# Designing a nanobody against a DUF4160 domain-containing protein

The starting design is a 121-residue nanobody whose binding loops, CDR1 to CDR3, lie across a helix and neighbouring strand of a DUF4160 domain-containing protein. All structures and binding outcomes here are computed predictions, not measurements.

Target sequence: MPTIRGFEKKKGFRFFFTSHDRGEEPHIHAEGSGGIMKVLLKDLSVEYSRGLTYSEERKILEIVERNRGFFIEEWRKFFKEK

Starting nanobody: QVQLVESGGGLVQAGGSLRLSCTASGYGYIPVTMAWYRQAPGKERELVAAIRISKITNYADSVKGRFTISRDNTKNTVSLQMDSLKPEDTAVYYCNARTHYKKRGEEPDFWGQGTQVTVSS

The two are predicted to dock like this:
């Protein structure tokens, strides 16, 4: 099983990345209501979204942007990147 | 597709105020950044103010302290409150929205048709 770096839930969404993400562009996975979204941290591009409403996608993007710097730092620490 | 509908332009005396409004519509599109640009006759289009989905703002130096940008993320509406207007603020004001959905092949930028603001001395 991959090692998971999960974060405290925010507004009912779980944010995480995993050891399988090594070498990829920094991003964050968000899940809630049985759906999942993958957001690139560079520019908030949505790489993948499934099973989420428009309102849920909007809320996730708001949270990711507000916490962008924190998620980037946590990505770098987890993967030991500069 | 994203459609931007602007309102609130017009003629006003120097020292007066106007409020511009713009709504971005288009199912499946979430604007990360919304902005107002302006273009005066014979000049290049310039950024006036921008606001991100997290509500972080950025202003051109020439409008700081006089203009206030705001957004309603539920409605995808961006507004520009313009106070202490000067003749130099006379321009066509354009709403801009930036979206980034790679799997849907979306364009990065969408623009409104513009609304005229004229400030008389």
């Amino acid at each position: 099983m991959p090692t998971i770096r999960g974060f405290e839930k925010k507004k009912g969404f779980r944010f995480f990345f995993t050891s399988h993400d090594r070498g990829e562009e920094p991003h964050i996975h968000a899940e809630g209501s049985g759906g999942i979204m993958k957001v690139l941290l560079k520019d908030l591009s949505v790489e993948y979204s499934r099973g989420l409403t428009y309102s849920e996608e909007r809320k996730i993007l708001e949270i990711v942007e507000r916490n962008r710097g924190f998620f980037i730092e946590e990505w770098r620490k987890f993967f030991k990147e500069k | 597709q994203v459609q931007l509908v602007e309102s609130g332009g017009g003629l006003v005396q120097a020292g007066g105020s106007l409020r511009l409004s713009c709504t971005a519509s288009g199912y499946g599109y979430i604007p990360v950044t919304m902005a107002w640009y302006r273009q005066a006759p014979g000049k290049e289009r310039e950024l006036v103010a921008a606001i991100r989905i997290s509500k972080i703002t950025n202003y051109a130096d020439s409008v700081k302290g006089r203009f206030t940008i705001s957004r309603d993320n539920t409605k995808n509406t961006v507004s520009l409150q313009m106070d202490s207007l000067k003749p130099e603020d006379t321009a066509v004001y354009y709403c801009n929205a930036r979206t980034h959905y790679k799997k849907r092949g979306e364009e990065p930028d969408f623009w409104g048709q513009g609304t005229q603001v004229t400030v008389s001395s």

Numbering runs sequentially along each chain, without an antibody numbering scheme. On the helix, the binder's Ile30 rests against target Tyr54, Glu57, Arg58 and Leu61, while Tyr29 and framework Asn76 hydrogen-bond to target Tyr54. In CDR2, Arg52, Ile53 and Ser54 gather around target Glu65. CDR3 follows the strand from target Ser45 to Glu47.

Each candidate modifies the baseline, the best design so far, and is compared with it. Replacements are always in the binder.

## His100→Asn

Problem: What does a smaller amide side chain do at this CDR3 position?

Solution: The modelled interaction is about as strong as before. Both residues hydrogen-bond to target Val46, backbone to backbone, which needs no particular side chain. Asparagine adds packing against target Val46 and Leu61 without evident benefit. His100 stays.

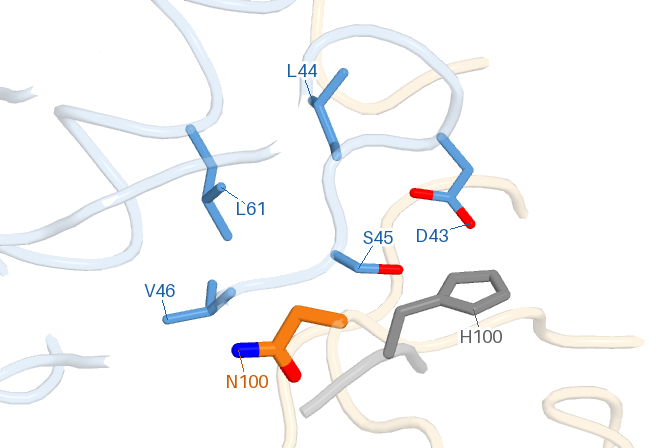
His100→Asn near target Ser45, Val46 and Leu61, with the old side chain gray, the new one orange and target residues blue. Here and below, any dashes link polar atoms that lie close in one sampled model; some don't hold up in repeat predictions, and the text doesn't count them.

## Ser54→Ala

Problem: What follows from removing this CDR2 hydroxyl?

Solution: The candidate is a better predicted binder. Alanine gives up serine's side-chain hydrogen bond to target Glu65 but keeps the backbone bond and the packing on target Glu65 and Arg66. The binder's Ile56 also comes against that glutamate. A close fit may matter more here than the hydroxyl's bond. Ala54 joins the baseline.

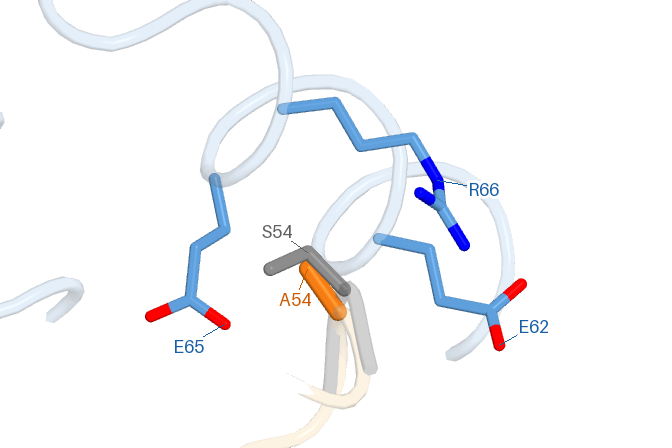
Ser54→Ala beside target Glu62, Glu65 and Arg66.

## Tyr29→Ser

Problem: How does the design fare when this CDR1 ring gives way to a small polar group?

Solution: The replacement is predicted to boost binding. Tyrosine makes a backbone hydrogen bond to target Tyr54, whereas serine only grazes that residue, so the contacts do not explain the gain. Ser29 is carried forward.

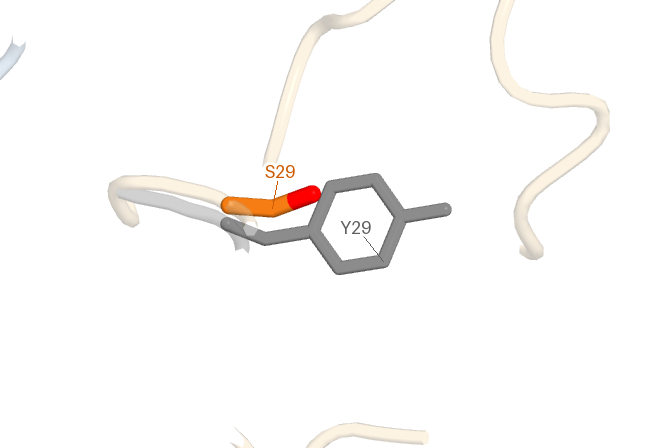
Tyr29→Ser, with no target residue close enough to be drawn.

## Ile30→Val

Problem: Does shortening this CDR1 side chain by one carbon matter?

Solution: The modelled interaction gets stronger. Valine, also branched and hydrophobic, keeps isoleucine's contacts with target Tyr54, Glu57, Arg58 and Leu61. The binder's Ile53 regains packing on target Arg58, suggesting that the smaller residue lets the loops settle against the helix. Val30 is kept.

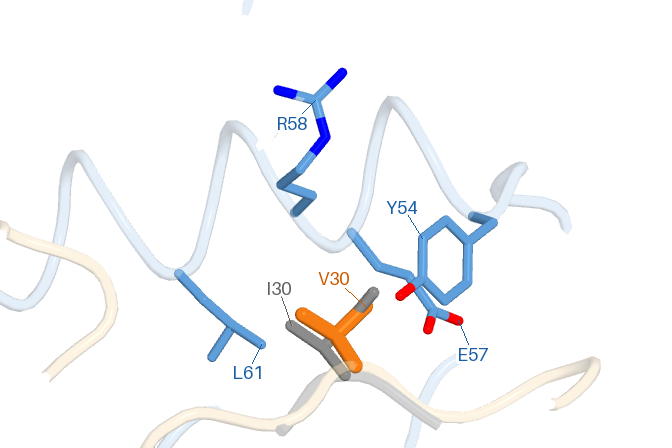
Ile30→Val among target Tyr54, Glu57, Arg58 and Leu61.

## Gly28→Asp/Ala54→Val

Problem: What comes of pairing an acid in CDR1 with a branched residue in CDR2?

Solution: The candidate scores far below the baseline, and no reliable bound arrangement emerges. In the baseline, Gly28 only brushes target Tyr54, while Ala54 sits against target Glu65 and Arg66. Valine might crowd that site, or aspartate might disturb CDR1, but the effects cannot be separated. Neither is kept.

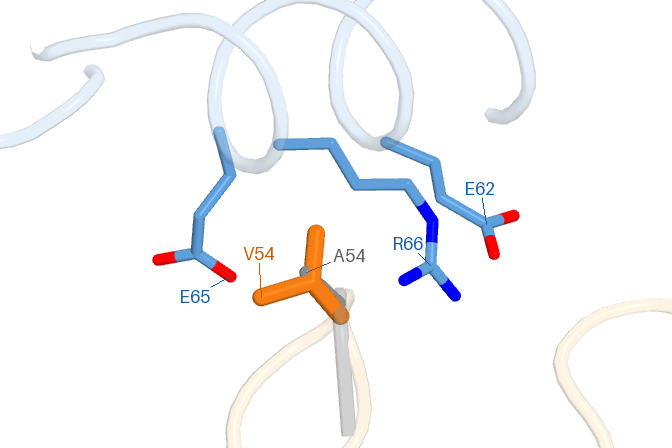
Ala54→Val, laid onto the earlier design's pose, with target Glu62, Glu65 and Arg66.

## Ala54→Arg

Problem: How does a long, positively charged residue fare here in CDR2?

Solution: It is predicted to diminish binding sharply. Nearby target Glu62 and Glu65 could in principle attract arginine, yet the complex can no longer be modelled with confidence. Alanine's place against target Glu65 and Arg66 probably offers too little room. Ala54 remains.

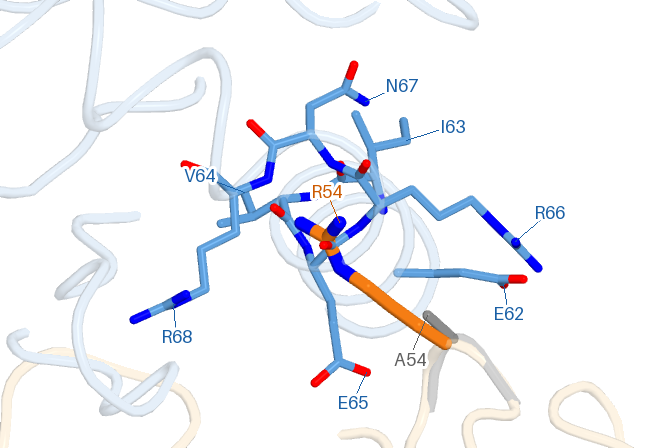
Ala54→Arg, laid onto the earlier design's pose, with target residues Glu62 through Arg68.

## Arg52→Lys

Problem: Can one positive residue stand in for another in CDR2?

Solution: The lysine candidate is a poorer predicted binder. It still touches target Glu65 but loses arginine's salt bridge, and the binder's Asn73 loses a hydrogen bond to target Glu62. Arginine's longer reach and broad guanidinium group probably meet the carboxylate more easily. Arg52 is retained.

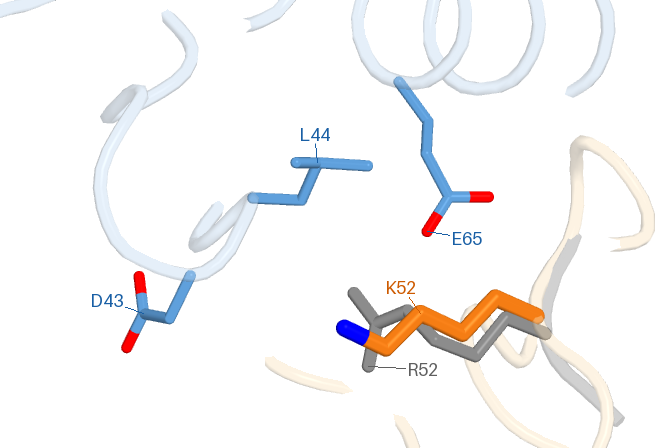
Arg52→Lys near target Asp43, Leu44 and Glu65.

## Tyr101→Thr

Problem: What happens when this CDR3 residue trades its ring for a short branch bearing a hydroxyl?

Solution: The modelled interaction gets much weaker. Tyrosine packs against target Met37, Val46 and Glu57 and hydrogen-bonds to that glutamate, linking strand and helix. Threonine, apparently too short for this, makes only a backbone bond to target Val46. The binder's Lys102 loses its own backbone bond there, and Asn76 loses packing on target Tyr54. Tyr101 stays.

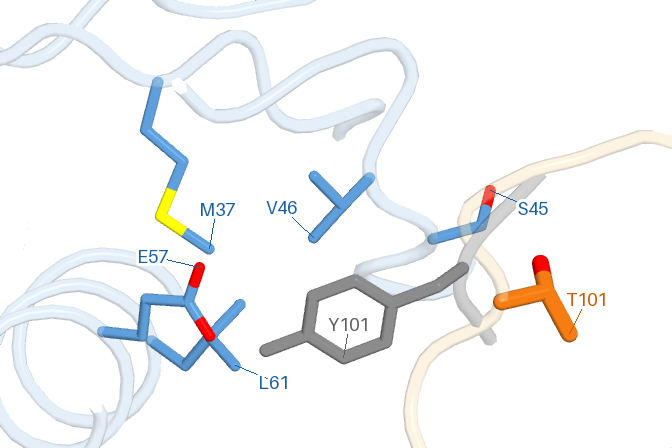
Tyr101→Thr with target Met37, Val46, Glu57 and Leu61.

## Gly26→Leu

Problem: What does a hydrophobic side chain do at the start of CDR1?

Solution: The candidate scores level with the baseline. Neither residue touches the target consistently, which may explain the indifference. Packing of the binder's Asn76 on target Tyr54 and of Tyr101 on target Glu57 drops away without a clear cost. Gly26 remains.

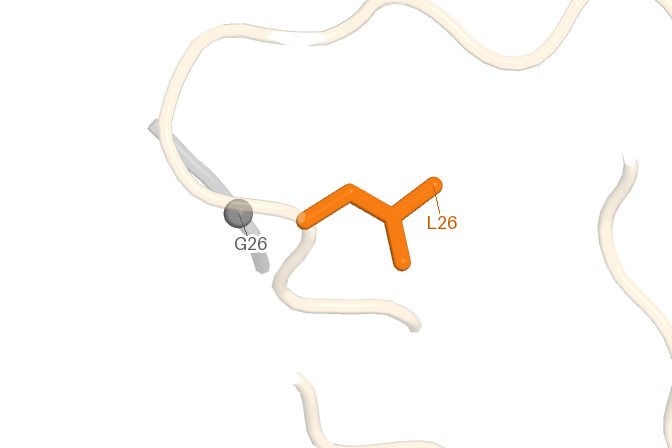
Gly26→Leu, with no target residue close enough to be drawn.

## Tyr101→Lys

Problem: How does a flexible, positive chain compare with the CDR3 ring?

Solution: This is a far poorer predicted binder. Lysine might have paired with target Glu57, but it makes no stable contact in place of tyrosine's packing and hydrogen bond. The binder's Ile53, Asn76 and Lys102 also lose contacts, suggesting that the ring helps position the wider interface. The baseline is unchanged.

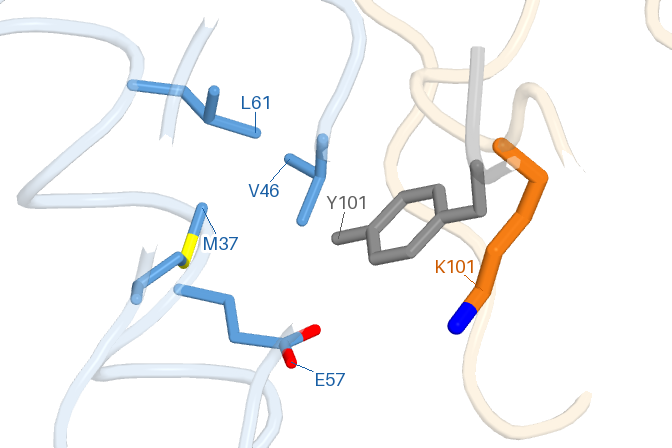
Tyr101→Lys with target Met37, Val46, Glu57 and Leu61.

## Tyr27→Leu/Gly28→Thr

Problem: What results from shrinking one CDR1 residue while enlarging its neighbour?

Solution: Together, the replacements are predicted to boost binding. Leu27 grazes target Tyr54, where Tyr27 has no lasting contact, and Thr28 touches it as lightly as glycine does. Meanwhile, the binder's Asn73 loses a backbone bond to target Arg58, and Asn76 loses packing on target Tyr54. These contacts do not account for the gain, and neither replacement can be credited alone. Both enter the baseline.

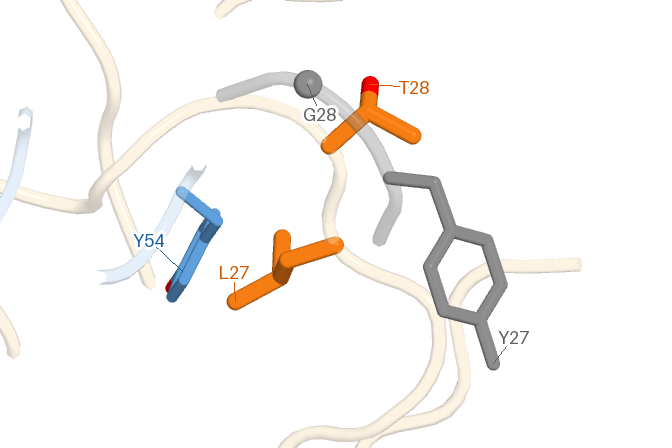
Tyr27→Leu/Gly28→Thr beside target Tyr54.

## Tyr101→Asn

Problem: What is the effect of a short amide at this CDR3 position?

Solution: The modelled interaction gets weaker. Asparagine only brushes target Val46, giving up tyrosine's packing and its bond to target Glu57. It can form hydrogen bonds, but seems to lack the necessary reach. Tyr101 is retained.

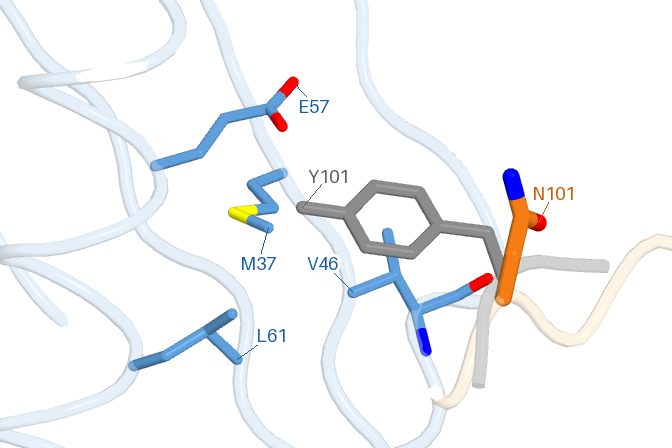
Tyr101→Asn with target Met37, Val46, Glu57 and Leu61.

## Ala54→Asn

Problem: How does a modestly larger, neutral polar residue fare in CDR2?

Solution: The candidate scores far below the baseline. Alanine packs on target Glu65 and bonds to it through the backbone, whereas asparagine yields no dependable model of the complex. Since serine is accommodated here, size is a likelier cause than polarity. Ala54 stays.

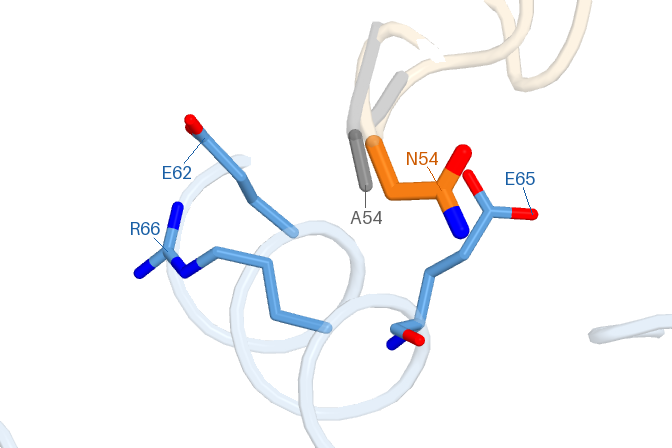
Ala54→Asn, laid onto the earlier design's pose, with target Glu62, Glu65 and Arg66.

## Val32→Ile

Problem: Does one extra carbon matter at this CDR1 position?

Solution: Predicted binding is essentially unchanged. Valine packs against target Leu44, and isoleucine reaches target Leu61 as well. Both suit these hydrophobic neighbours, but the added contact brings no clear advantage. Val32 remains.

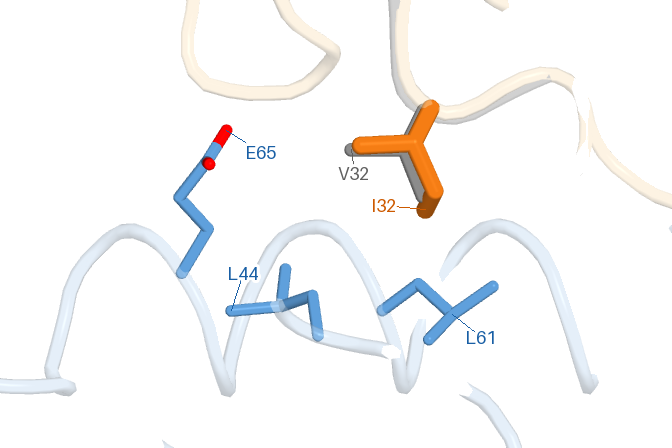
Val32→Ile near target Leu44, Leu61 and Glu65.

## Ala54→Leu

Problem: What if this CDR2 residue stays nonpolar but grows?

Solution: The replacement is predicted to diminish binding greatly. No trustworthy bound arrangement succeeds alanine's close approach to target Glu65. With charged, polar and hydrophobic residues all faring alike, lack of space is the simplest inference. The baseline keeps Ala54.

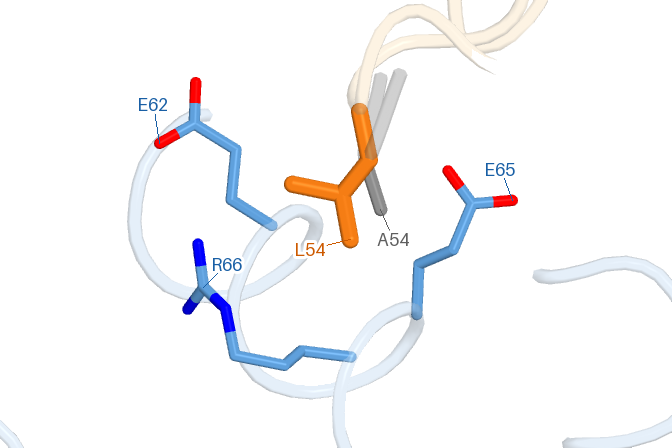
Ala54→Leu beside target Glu62, Glu65 and Arg66.

## Leu27→Gln/Ser29→Asp

Problem: How does CDR1 respond to an amide and an acid together?

Solution: The modelled interaction gets much weaker. Gln27 loses leucine's light touch on target Tyr54, while Asp29 grazes it as serine does. The binder's Asn73 and Lys102 even gain contacts, with target Arg58 and Ser45 respectively, so the contacts leave the drop unexplained. The new charge may be unfavorable, but its effect is not isolated. Neither replacement is kept.

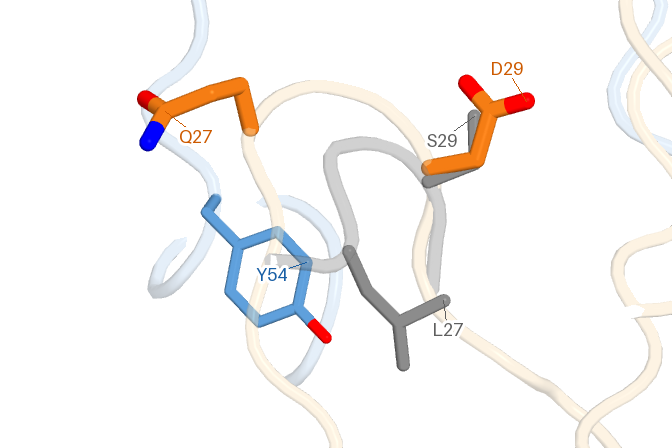
Leu27→Gln/Ser29→Asp beside target Tyr54.

## Lys103→Gly

Problem: What follows from removing this CDR3 side chain altogether?

Solution: The candidate is neither a better nor a poorer predicted binder. Although Lys103 touches target Glu47 in the starting design, it has no persistent contact in this baseline, and neither does glycine. There is apparently little to lose. Lys103 stays.

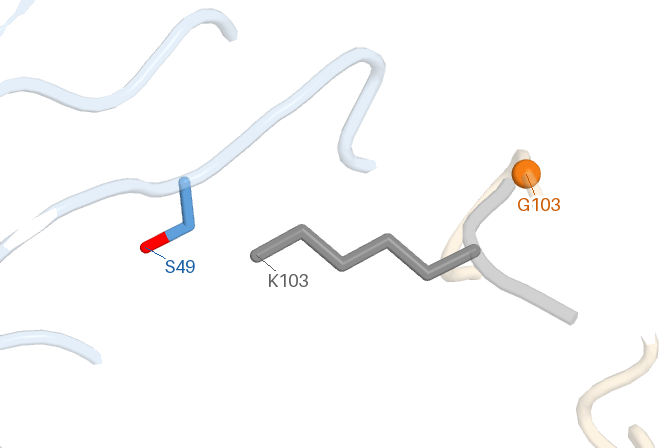
Lys103→Gly near target Ser49.

## Leu27→Met/Tyr101→Arg

Problem: What do methionine in CDR1 and arginine in CDR3 do together?

Solution: The candidate scores below the baseline. Met27 packs on target Tyr54, which leucine only brushes. Arg101 keeps the contact with target Val46 and forms a salt bridge to Glu57, but loses tyrosine's packing on target Met37 and Glu57. The binder's Asn73 also loses packing on target Arg58. Losing the ring plausibly outweighs the gains, though the paired change leaves this uncertain. Neither is adopted.

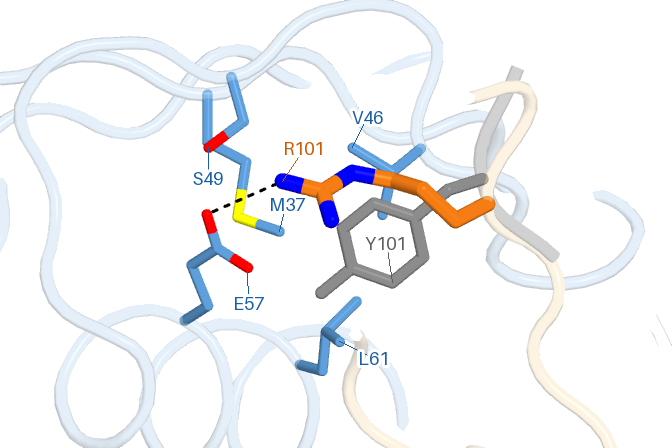
Tyr101→Arg with target Met37, Val46, Glu57 and Leu61.

## Tyr101→Ser

Problem: How does a small hydroxyl-bearing residue compare with tyrosine in CDR3?

Solution: It makes a poorer predicted binder. Serine has only slight contact with target Val46, without tyrosine's packing or its bond to target Glu57. The hydroxyl seems useful only when a ring carries it far enough. Tyr101 remains.

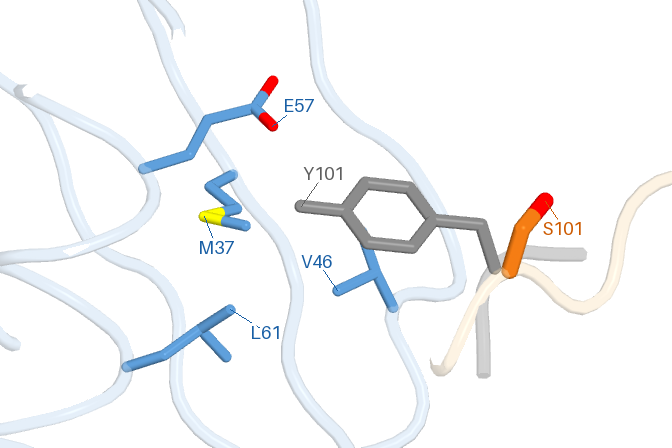
Tyr101→Ser with target Met37, Val46, Glu57 and Leu61.

## The resulting design

The best design carries Tyr27→Leu/Gly28→Thr/Tyr29→Ser/Ile30→Val/Ser54→Ala. It is a far better predicted binder than the starting nanobody, and its interface is modelled with confidence.

Final nanobody: QVQLVESGGGLVQAGGSLRLSCTASGLTSVPVTMAWYRQAPGKERELVAAIRIAKITNYADSVKGRFTISRDNTKNTVSLQMDSLKPEDTAVYYCNARTHYKKRGEEPDFWGQGTQVTVSS

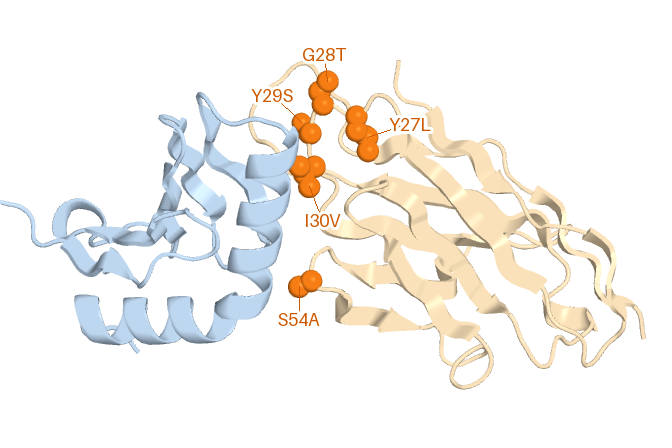
The whole final complex, with the target pale blue, the binder pale orange and side chains that differ from the start shown as orange spheres.

## What this target wants from a binder

Along the helix, the predictions favor compact hydrophobic residues: binder Val30 against target Tyr54, Glu57, Arg58 and Leu61, with Val32 or isoleucine against nearby target Leu44. Binder Ile53, never varied, covers the helix from target Arg58 to Glu65. Around that glutamate, they favor arginine at binder position 52 for its salt bridge and alanine at 54 for a close fit.

On the strand, the binder's His100 and Lys102 make backbone bonds to target Val46, while Tyr101 supplies both a ring for target Met37 and Val46 and a hydroxyl for target Glu57. At the edge of the interface, the predictions favor binder Ser29 and the Leu27/Thr28 pair, for reasons the contacts leave open, and are indifferent to the replacements tried at 26 and 103.

The changes to avoid in the binder are anything larger than serine at 54, lysine at 52, short or positively charged substitutes for Tyr101, and Gln27 combined with Asp29. An added contact does not by itself imply stronger predicted binding.